Editing a nanobody against a nitronate monooxygenase domain protein

The target is a eukaryotic protein containing a nitronate monooxygenase domain. Its site is a patch of helices and loops with a little strand, mixing hydrophobic and charged side chains.

The target sequence is: MISMDGFDCGCHPDEEDIGNWVLLAQAAQELQIPFVASGGSATGSQLAAALAMGAEGLNMGTRLMATKEAPIHQGIKEALVKAKGTDTTHVMRTLGNTERVYKNKVVIECRDIEAKQPGEFEAIRRLVSGENYRKSFQETGDAETSVWSCGQSIGLIKDIPSCKDLLESMVAEAEDIIRNRLMSKL

The starting binder, a 120-residue nanobody, is: QVQLQESGGGLVQPGGSLRLSCAASGLTFSRYLNSWYRQAPGKERELVATTNSGDTGKQYADSVKGRFTISRDNAKNTVSLQMNSLKPEDTAVYYCNLWFRGYFGNNDYWGQGTQVTVSS

Computed backbone of the complex, before any changes:
């Protein structure tokens, strides 16, 4: 089974800037094996859409960070709920190592350096260091003091449920869409 | 367990060549930035060369441009530094670095270093 990671994915999206909508349609036309949709998903309506496009399901990262069980500081979870989908951007594109991250002051500085010194890892290495990431996620809960990954689905996150409640509500929403909304269009 | 092993250092005359190698185990190599750093006695560690995960973007310190070439082999989990036209000022301990950011932090691994000595 293959995971398809589009432009709107957190962590390390595909370098070719293809959004998940188009990427999933291409996968359905070209792949002879099962695949899942990865990145950019947080809702049951997105689950229903992915299934309709031929995916076997979703692989979620950012949405699961905002759950009761996620082993990260409450302050980060609260930042996820407050953020908009436009509160992400890219770093390390000039290195060919693109990561989608929460837009904050450290990230803006990193991007300014990359614009002036493209491909110069040492110029940004300190800003993207994992020590501040670990401190913000495990100790302080301060979303502004590190470079950390998240996807554009951050703008769809409005609560911090249990993992069980989240998954059950997403499945119930997808089932309702399939049984009621989609069938009504036939 | 992640392990990095540098090799290929040694003593060489000025104008000579060496090829350093760094072999990695215990990780999925293809997602990492690969770098070589060096540290001469009494000096701070400096970046020598970097290549991205696809081996398509390479950067070099000005002092080594045109003489050193970084390359990687993702199938063998190795990165190499070809050092040509060596000078006495290239004398240093050379360190392999693998770097990658995950969801909750980076994986930042360093080798033990290999000595390069350029003298007549």
């Amino acid at each position: 089974m293959i995971s398809m990671d589009g432009f709107d994915c957190g962590c390390h999206p595909d370098e070719e800037d293809i959004g998940n909508w188009v990427l999933l349609a291409q996968a359905a036309q070209e792949l002879q094996i099962p695949f899942v949709a990865s990145g950019g998903s947080a809702t049951g309506s997105q689950l229903a859409a992915a299934l309709a496009m031929g995916a076997e399901g979703l692989n979620m990262g950012t949405r699961l960070m905002a759950t009761k069980e996620a082993p990260i500081h409450q302050g980060i979870k609260e930042a996820l709920v407050k953020a908009k989908g436009t509160d992400t951007t890219h770093v390390m594109r000039t290195l060919g190592n693109t990561e989608r991250v929460y837009k904050n002051k450290v990230v803006i500085e990193c991007r300014d350096i990359e614009a002036k010194q493209p491909g110069e890892f040492e110029a940004i290495r300190r800003l993207v260091s994992g020590e501040n990431y670990r401190k913000s996620f495990q100790e302080t809960g301060d979303a502004e003091t590190s470079v950390w990954s998240c996807g554009q689905s951050i703008g769809l996150i409005k609560d911090i449920p249990s993992c069980k409640d989240l998954l059950e509500s997403m499945v119930a929403e997808a089932e309702d869409i399939i049984r009621n909304r989609l069938m009504s269009k036939l | 367990q992640v392990q990095l092993q540098e090799s290929g250092g040694g003593l060489v005359q000025p104008g000579g060549s060496l090829r350093l190698s760094c072999a990695a185990s215990g990780l999925t190599f293809s997602r990492y930035l690969n770098s070589w750093y060096r540290q001469a006695p009494g000096k701070e560690r400096e970046l020598v060369a970097t290549t991205n995960s696809g081996d398509t973007g390479k950067q070099y310190a000005d002092s080594v441009k045109g003489r050193f070439t970084i390359s990687r082999d993702n199938a063998k989990n190795t990165v190499s530094l070809q050092m040509n036209s060596l000078k006495p000022e290239d004398t240093a301990v050379y360190y392999c670095n693998l770097w990658f950011r995950g969801y909750f932090g980076n994986n930042d691994y360093w080798g033990q270093g290999t000595q390069v000595t350029v003298s007549s």

Numbering runs sequentially along each chain, not by an antibody scheme. All structures and outcomes here are computed, not measured. Each candidate is built from the best design so far, the incumbent, and compared with it.

The first candidate is N52T/G102F. The binder's Asn52, in CDR2, packs on target Leu95 and hydrogen-bonds to its backbone, while Gly102, in CDR3, grazes target Tyr133. With these edits in place, predicted binding is weaker. Threonine keeps the packing but loses the bond, perhaps for lack of reach, and phenylalanine finds no steady partner.

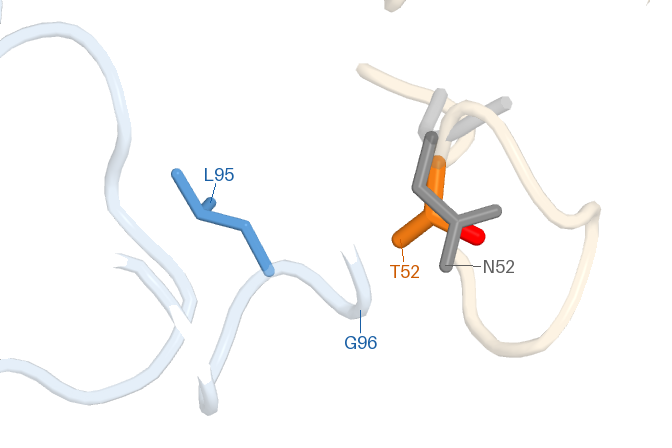
N52T beside target Leu95 and Gly96, with the old side chain gray, the new one orange and target residues blue. The close-ups each come from a single predicted structure, whose polar contacts are dashed; some don't hold up in repeat predictions, and the text doesn't count them.

Next comes L33G/G105W. Leu33, in CDR1, rests on target Asn97 and Phe121, and Gly105, in CDR3, brushes target Tyr133. The pair pushes predicted binding sharply downward, leaving no reliable pose. Stripping away the leucine or crowding the loop with tryptophan could each be responsible.

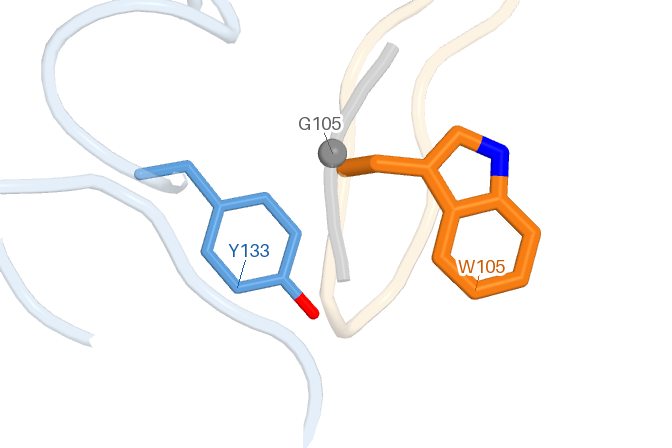
G105W near target Tyr133, with the variant laid onto the earlier pose.

S35Y/N106H replaces a CDR1 serine at the fringe of target Phe121 and a CDR3 asparagine that packs on target Gly130 and bonds to its backbone. Predicted binding afterwards is greatly reduced. The complex is too uncertain to show which larger side chain is the trouble.

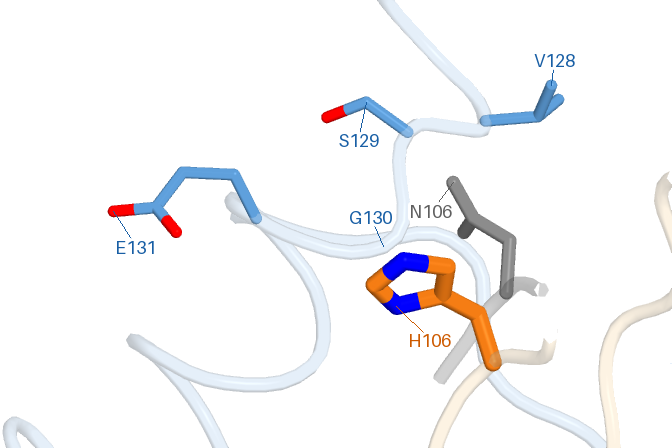
N106H beside target Val128, Ser129, Gly130 and Glu131.

L33Y/R101N changes the leucine on target Asn97 and Phe121, along with CDR3's Arg101, which forms a salt bridge with target Glu99, packs on Val128, Tyr133 and Val147, and bonds to both valines' backbones. This candidate is expected to come out far behind the incumbent. No dependable pose emerges, and asparagine presumably lacks the length and charge for arginine's job, though the tyrosine may contribute.

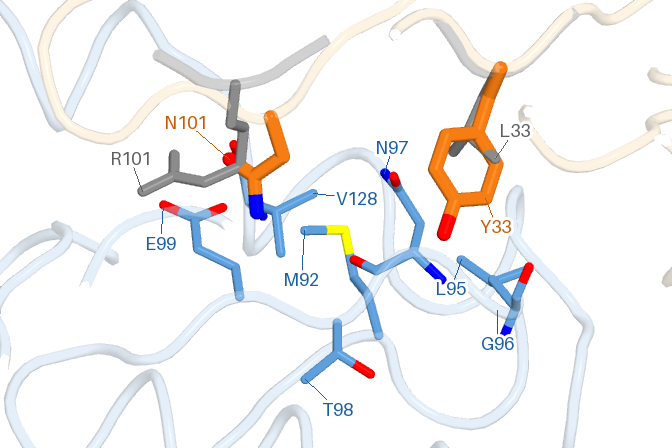
R101N and L33Y, laid onto the earlier pose, near target Met92, Leu95 to Glu99 and Val128.

The binder is next changed by R31Q/N106L. Arg31, in CDR1, lightly touches target His12 and Asn97, and Asn106 holds target Gly130. What follows is a predicted impairment. Glutamine only skims target Asn97, and leucine packs on Gly130 but cannot hydrogen-bond to it, a loss that new contacts elsewhere apparently fail to offset.

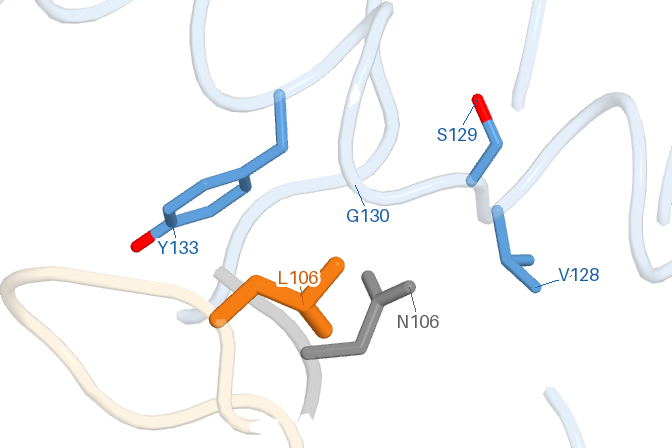
N106L beside target Val128, Ser129, Gly130 and Tyr133.

Y32S/G102E alters a CDR1 tyrosine with no steady contact and the glycine grazing target Tyr133. The pair is predicted to benefit binding and is carried forward. Neither new residue does more than brush the target, but the binder's Arg31 gains a salt bridge to target Glu15 and a bond to the backbone of Pro13, and framework Tyr37 now packs on target Glu122. The effect looks indirect, perhaps through a resettled CDR1.

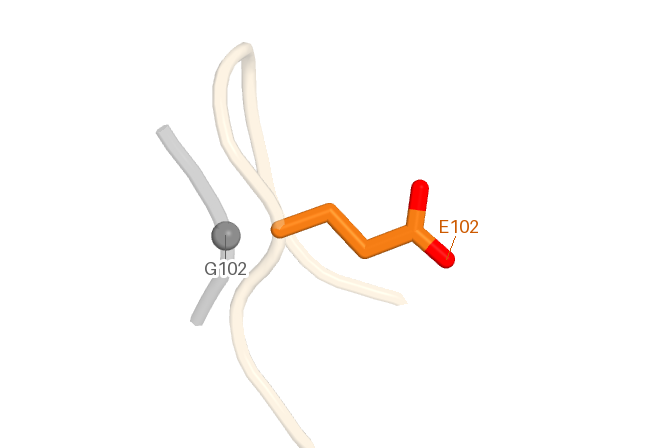
G102E, with no target residue close enough to be drawn.

S35Y/G105P changes the serine near target Phe121 and the glycine now skirting target Gly130 and Arg134. With both in place, modelled binding is much weaker. Tyrosine packs on Phe121 and proline on Arg134, but the pose shifts, Arg31 loses its new bonds, and framework Leu47 leaves target Glu122. Tyr35 has now appeared in two large losses, suggesting it is too bulky here.

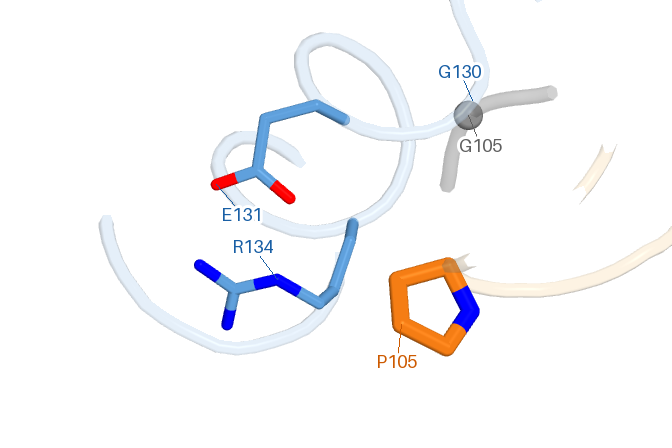
G105P near target Gly130, Glu131 and Arg134, with the old binder laid onto the new pose.

In T50D/G105N, the CDR2 threonine has no steady contact and the glycine is the same peripheral one. These edits push predicted binding downward. Aspartate merely approaches target Phe121 and asparagine target Gly130, while Arg31 again loses target Pro13 and Glu15. A charge beside an aromatic face may be poorly accommodated.

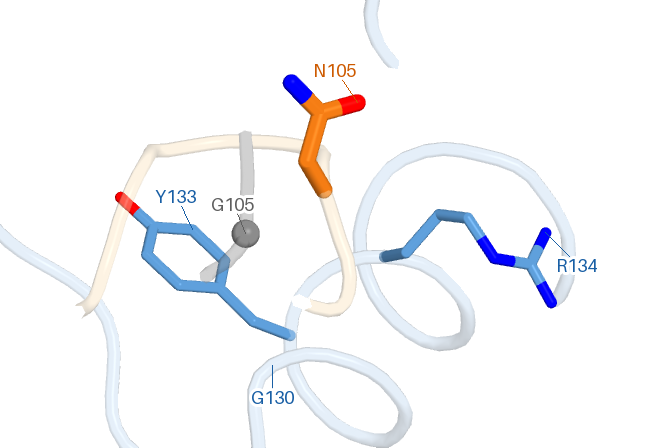
G105N near target Gly130, Tyr133 and Arg134.

N52R/N106G removes one asparagine that bonds to the backbone of target Leu95 and packs on Gly96, and another that rests on target Gly130. Computed binding is greatly reduced. Gly106 makes a backbone bond with Gly130, but Arg52 keeps only the packing, Arg31 loses its bonds, and Leu33 leaves target Asn97. Both replacements of Asn52 give up the Leu95 bond, which suggests that asparagine's geometry matters.

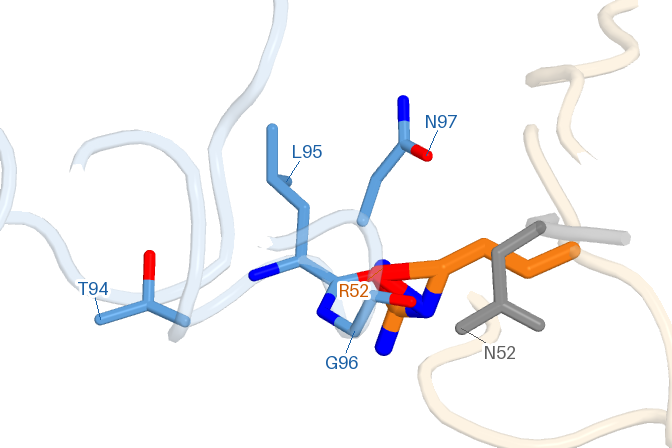
N52R beside target Thr94, Leu95, Gly96 and Asn97.

S32T/D108N changes a serine grazing target Asn97 and the CDR3 aspartate that forms a salt bridge with target Arg125. The candidate is expected to fall behind the incumbent. Threonine behaves much like serine, whereas asparagine reduces the salt bridge to a hydrogen bond, so the missing charge is the likelier cause.

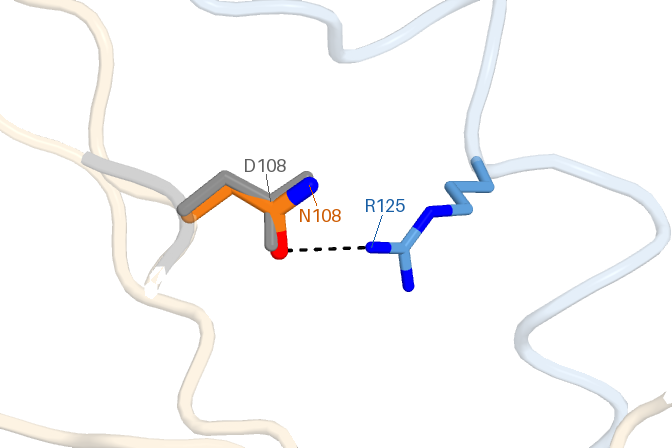
D108N beside target Arg125.

The binder is then changed by S30G/N106H. Ser30, in CDR1, has no steady contact, and Asn106 rests on target Gly130. The predicted result is stronger binding, and both edits are kept. The pose shifts and histidine hydrogen-bonds to target Glu99. In CDR3, Phe104 gains packing on target Gly61 and Met65, while Arg101 trades contacts with target Val128 and Tyr133 for a bond to Ser149. This reseating may explain the gain, and it casts more suspicion on Tyr35 for the earlier loss with His106.

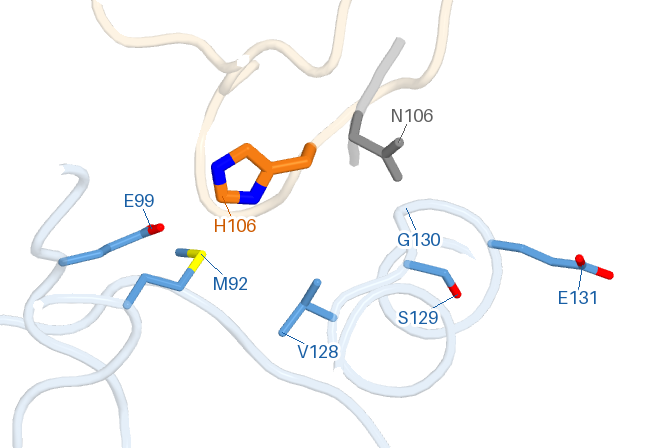
N106H among target Met92, Glu99 and Val128 to Glu131.

L33F/G105N enlarges the leucine on target Asn97 and Phe121 and the glycine brushing target Tyr133. It is predicted to be strongly detrimental to binding. Phenylalanine adds target Met92 and Leu95 to its contacts, but Asn105 holds nothing, Phe104 loses packing on target Gly61 and Tyr133, and Arg101 loses target Ser149. Extra contact at CDR1 seems not to compensate for a disturbed CDR3.

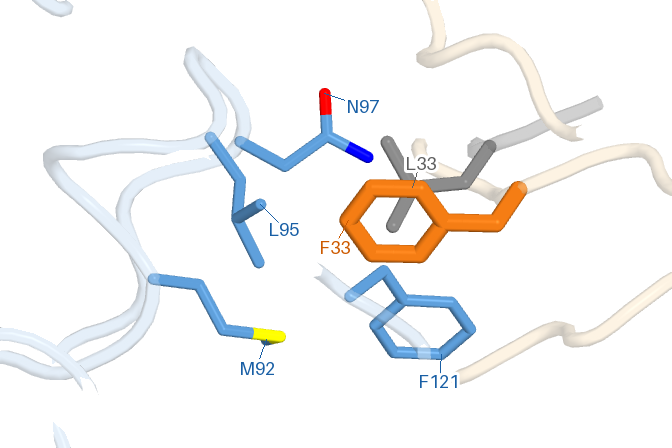
L33F among target Met92, Leu95, Asn97 and Phe121.

R31K/F104G changes two well-connected residues. Arg31 now pairs with target Asp14 and Glu15 and bonds to the backbone of Thr98. Phe104 packs on target Gly61, Met65, Tyr133, Phe137 and Ser149, and its backbone bonds to Tyr133 and Ser149. With these edits, predicted binding is weaker. Lysine preserves the Glu15 bridge, but glycine scarcely touches anything, so the vacated hydrophobic pocket is the probable cost.

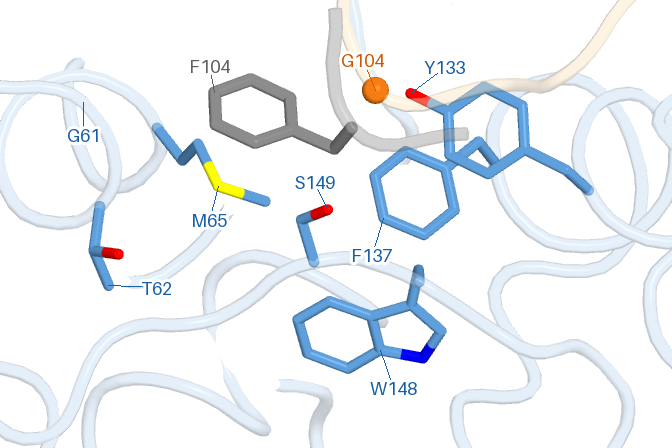
F104G among target Gly61, Thr62, Met65, Tyr133, Phe137, Trp148 and Ser149.

F100I/Y103G replaces two CDR3 aromatics that began on target His12 and Cys11, respectively. By now Phe100 has no steady contact and Tyr103 only grazes target Tyr133. The pair pushes predicted binding upward and joins the incumbent. The new residues touch no more than the old, so contacts do not explain the gain, though shedding idle bulk may ease the loop.

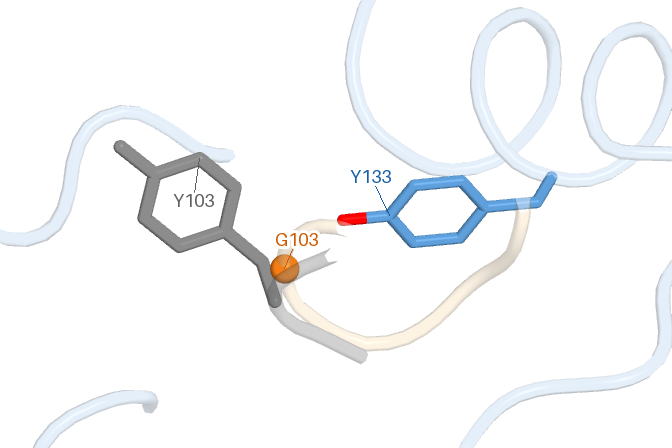
Y103G near target Tyr133.

E102G/F104G removes the glutamate brushing target Tyr133 and the phenylalanine in the pocket by target Met65 and Phe137. Predicted binding is reduced. Gly102 makes no steady contact, and His106 loses a backbone bond to target Arg134. Gly104 keeps both backbone bonds this time but none of the packing, which again points to the ring.

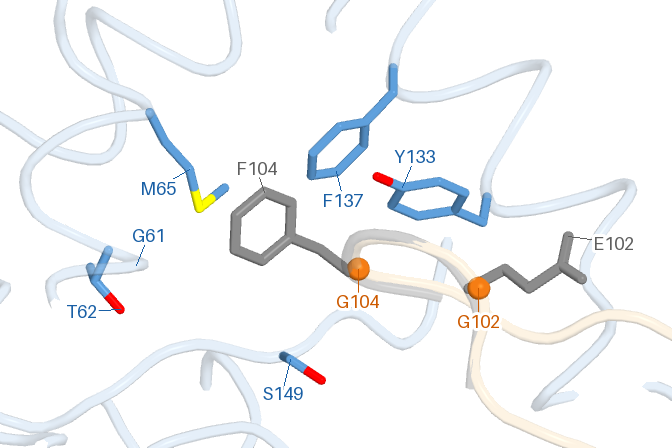
F104G and E102G near target Gly61, Thr62, Met65, Tyr133, Phe137 and Ser149.

R31S/D108M removes the salt bridges to target Glu15 and Arg125, along with Arg31's bonds to the backbones of target Pro13 and Thr98. The candidate is expected to land far behind the incumbent. Serine bonds to target His12 and methionine packs on target Phe121 and Arg125, but the binder's own Asn97 loses its bond to Arg125, and His106 its bond to target Arg134. Neutral contacts appear to be poor substitutes for these charge pairs.

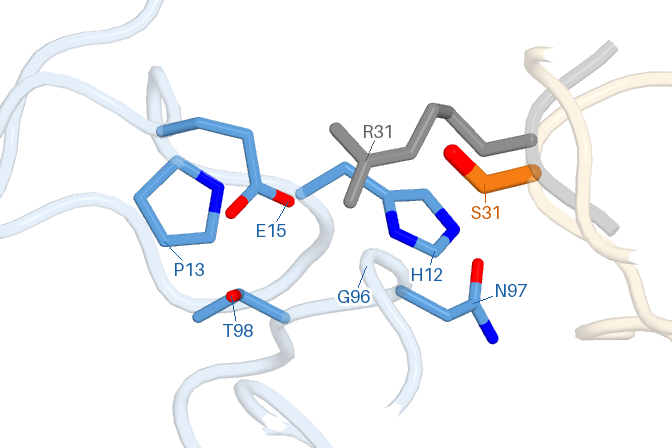
R31S near target His12, Pro13, Glu15, Gly96, Asn97 and Thr98.

E102S/G105Y changes two residues that only skim target Tyr133. What follows is a predicted weakening. Serine holds nothing, and although tyrosine packs on target Gly130 and Tyr133, Phe104 loses target Phe137 and its bond to Tyr133, and His106 lets go of target Arg134. A side chain at 105 may unseat its neighbors.

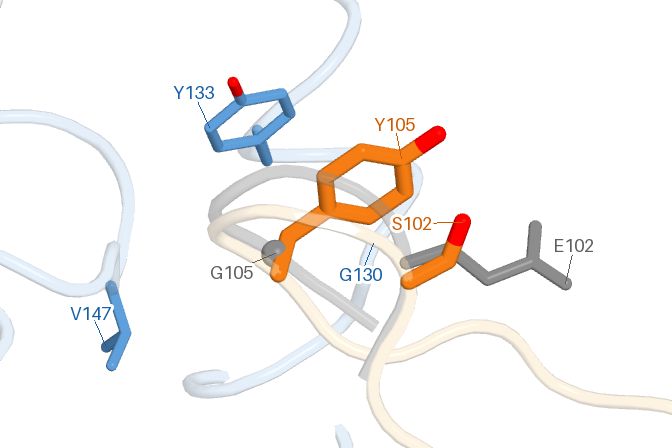
G105Y and E102S near target Gly130, Tyr133 and Val147.

The best design overall carries S30G/Y32S/F100I/G102E/Y103G/N106H. It has a confidently modelled interface and is predicted to bind far better than the start.

Its sequence is: QVQLQESGGGLVQPGGSLRLSCAASGLTFGRSLNSWYRQAPGKERELVATTNSGDTGKQYADSVKGRFTISRDNAKNTVSLQMNSLKPEDTAVYYCNLWIREGFGHNDYWGQGTQVTVSS

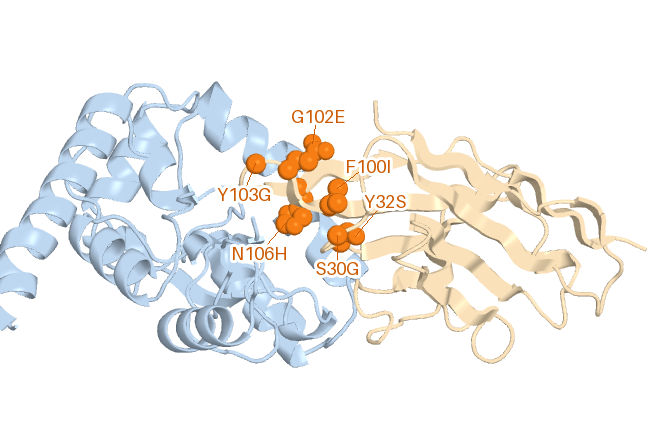
The final complex, target pale blue and binder pale orange, with side chains that differ from the start as orange spheres.

The predictions favor hydrophobic side chains in two places: the binder's Phe104 against target Met65, Tyr133 and Phe137, and its Trp99, never varied, against target Met92, Phe121 and Val128, with Leu33 also on Phe121. Around these they favor matched charges, with Arg31 facing target Glu15 and Asp108 facing target Arg125. Hydrogen bonds complete the interface, from binder Asn52 to the target Leu95 backbone, binder His106 to target Glu99, binder Tyr37 to target Glu122 and Arg125, and binder Asn97 to target Arg125.

Because edits came in pairs, individual credit remains an inference. Still, the predictions favor small residues at binder positions 30, 32, 35 and 103, glutamate at 102 and glycine at 105, where every replacement belonged to a losing candidate. They argue against resizing Leu33, emptying the Phe104 pocket, neutralizing the salt bridges, or adding bulk that gains a local contact while dislodging established ones.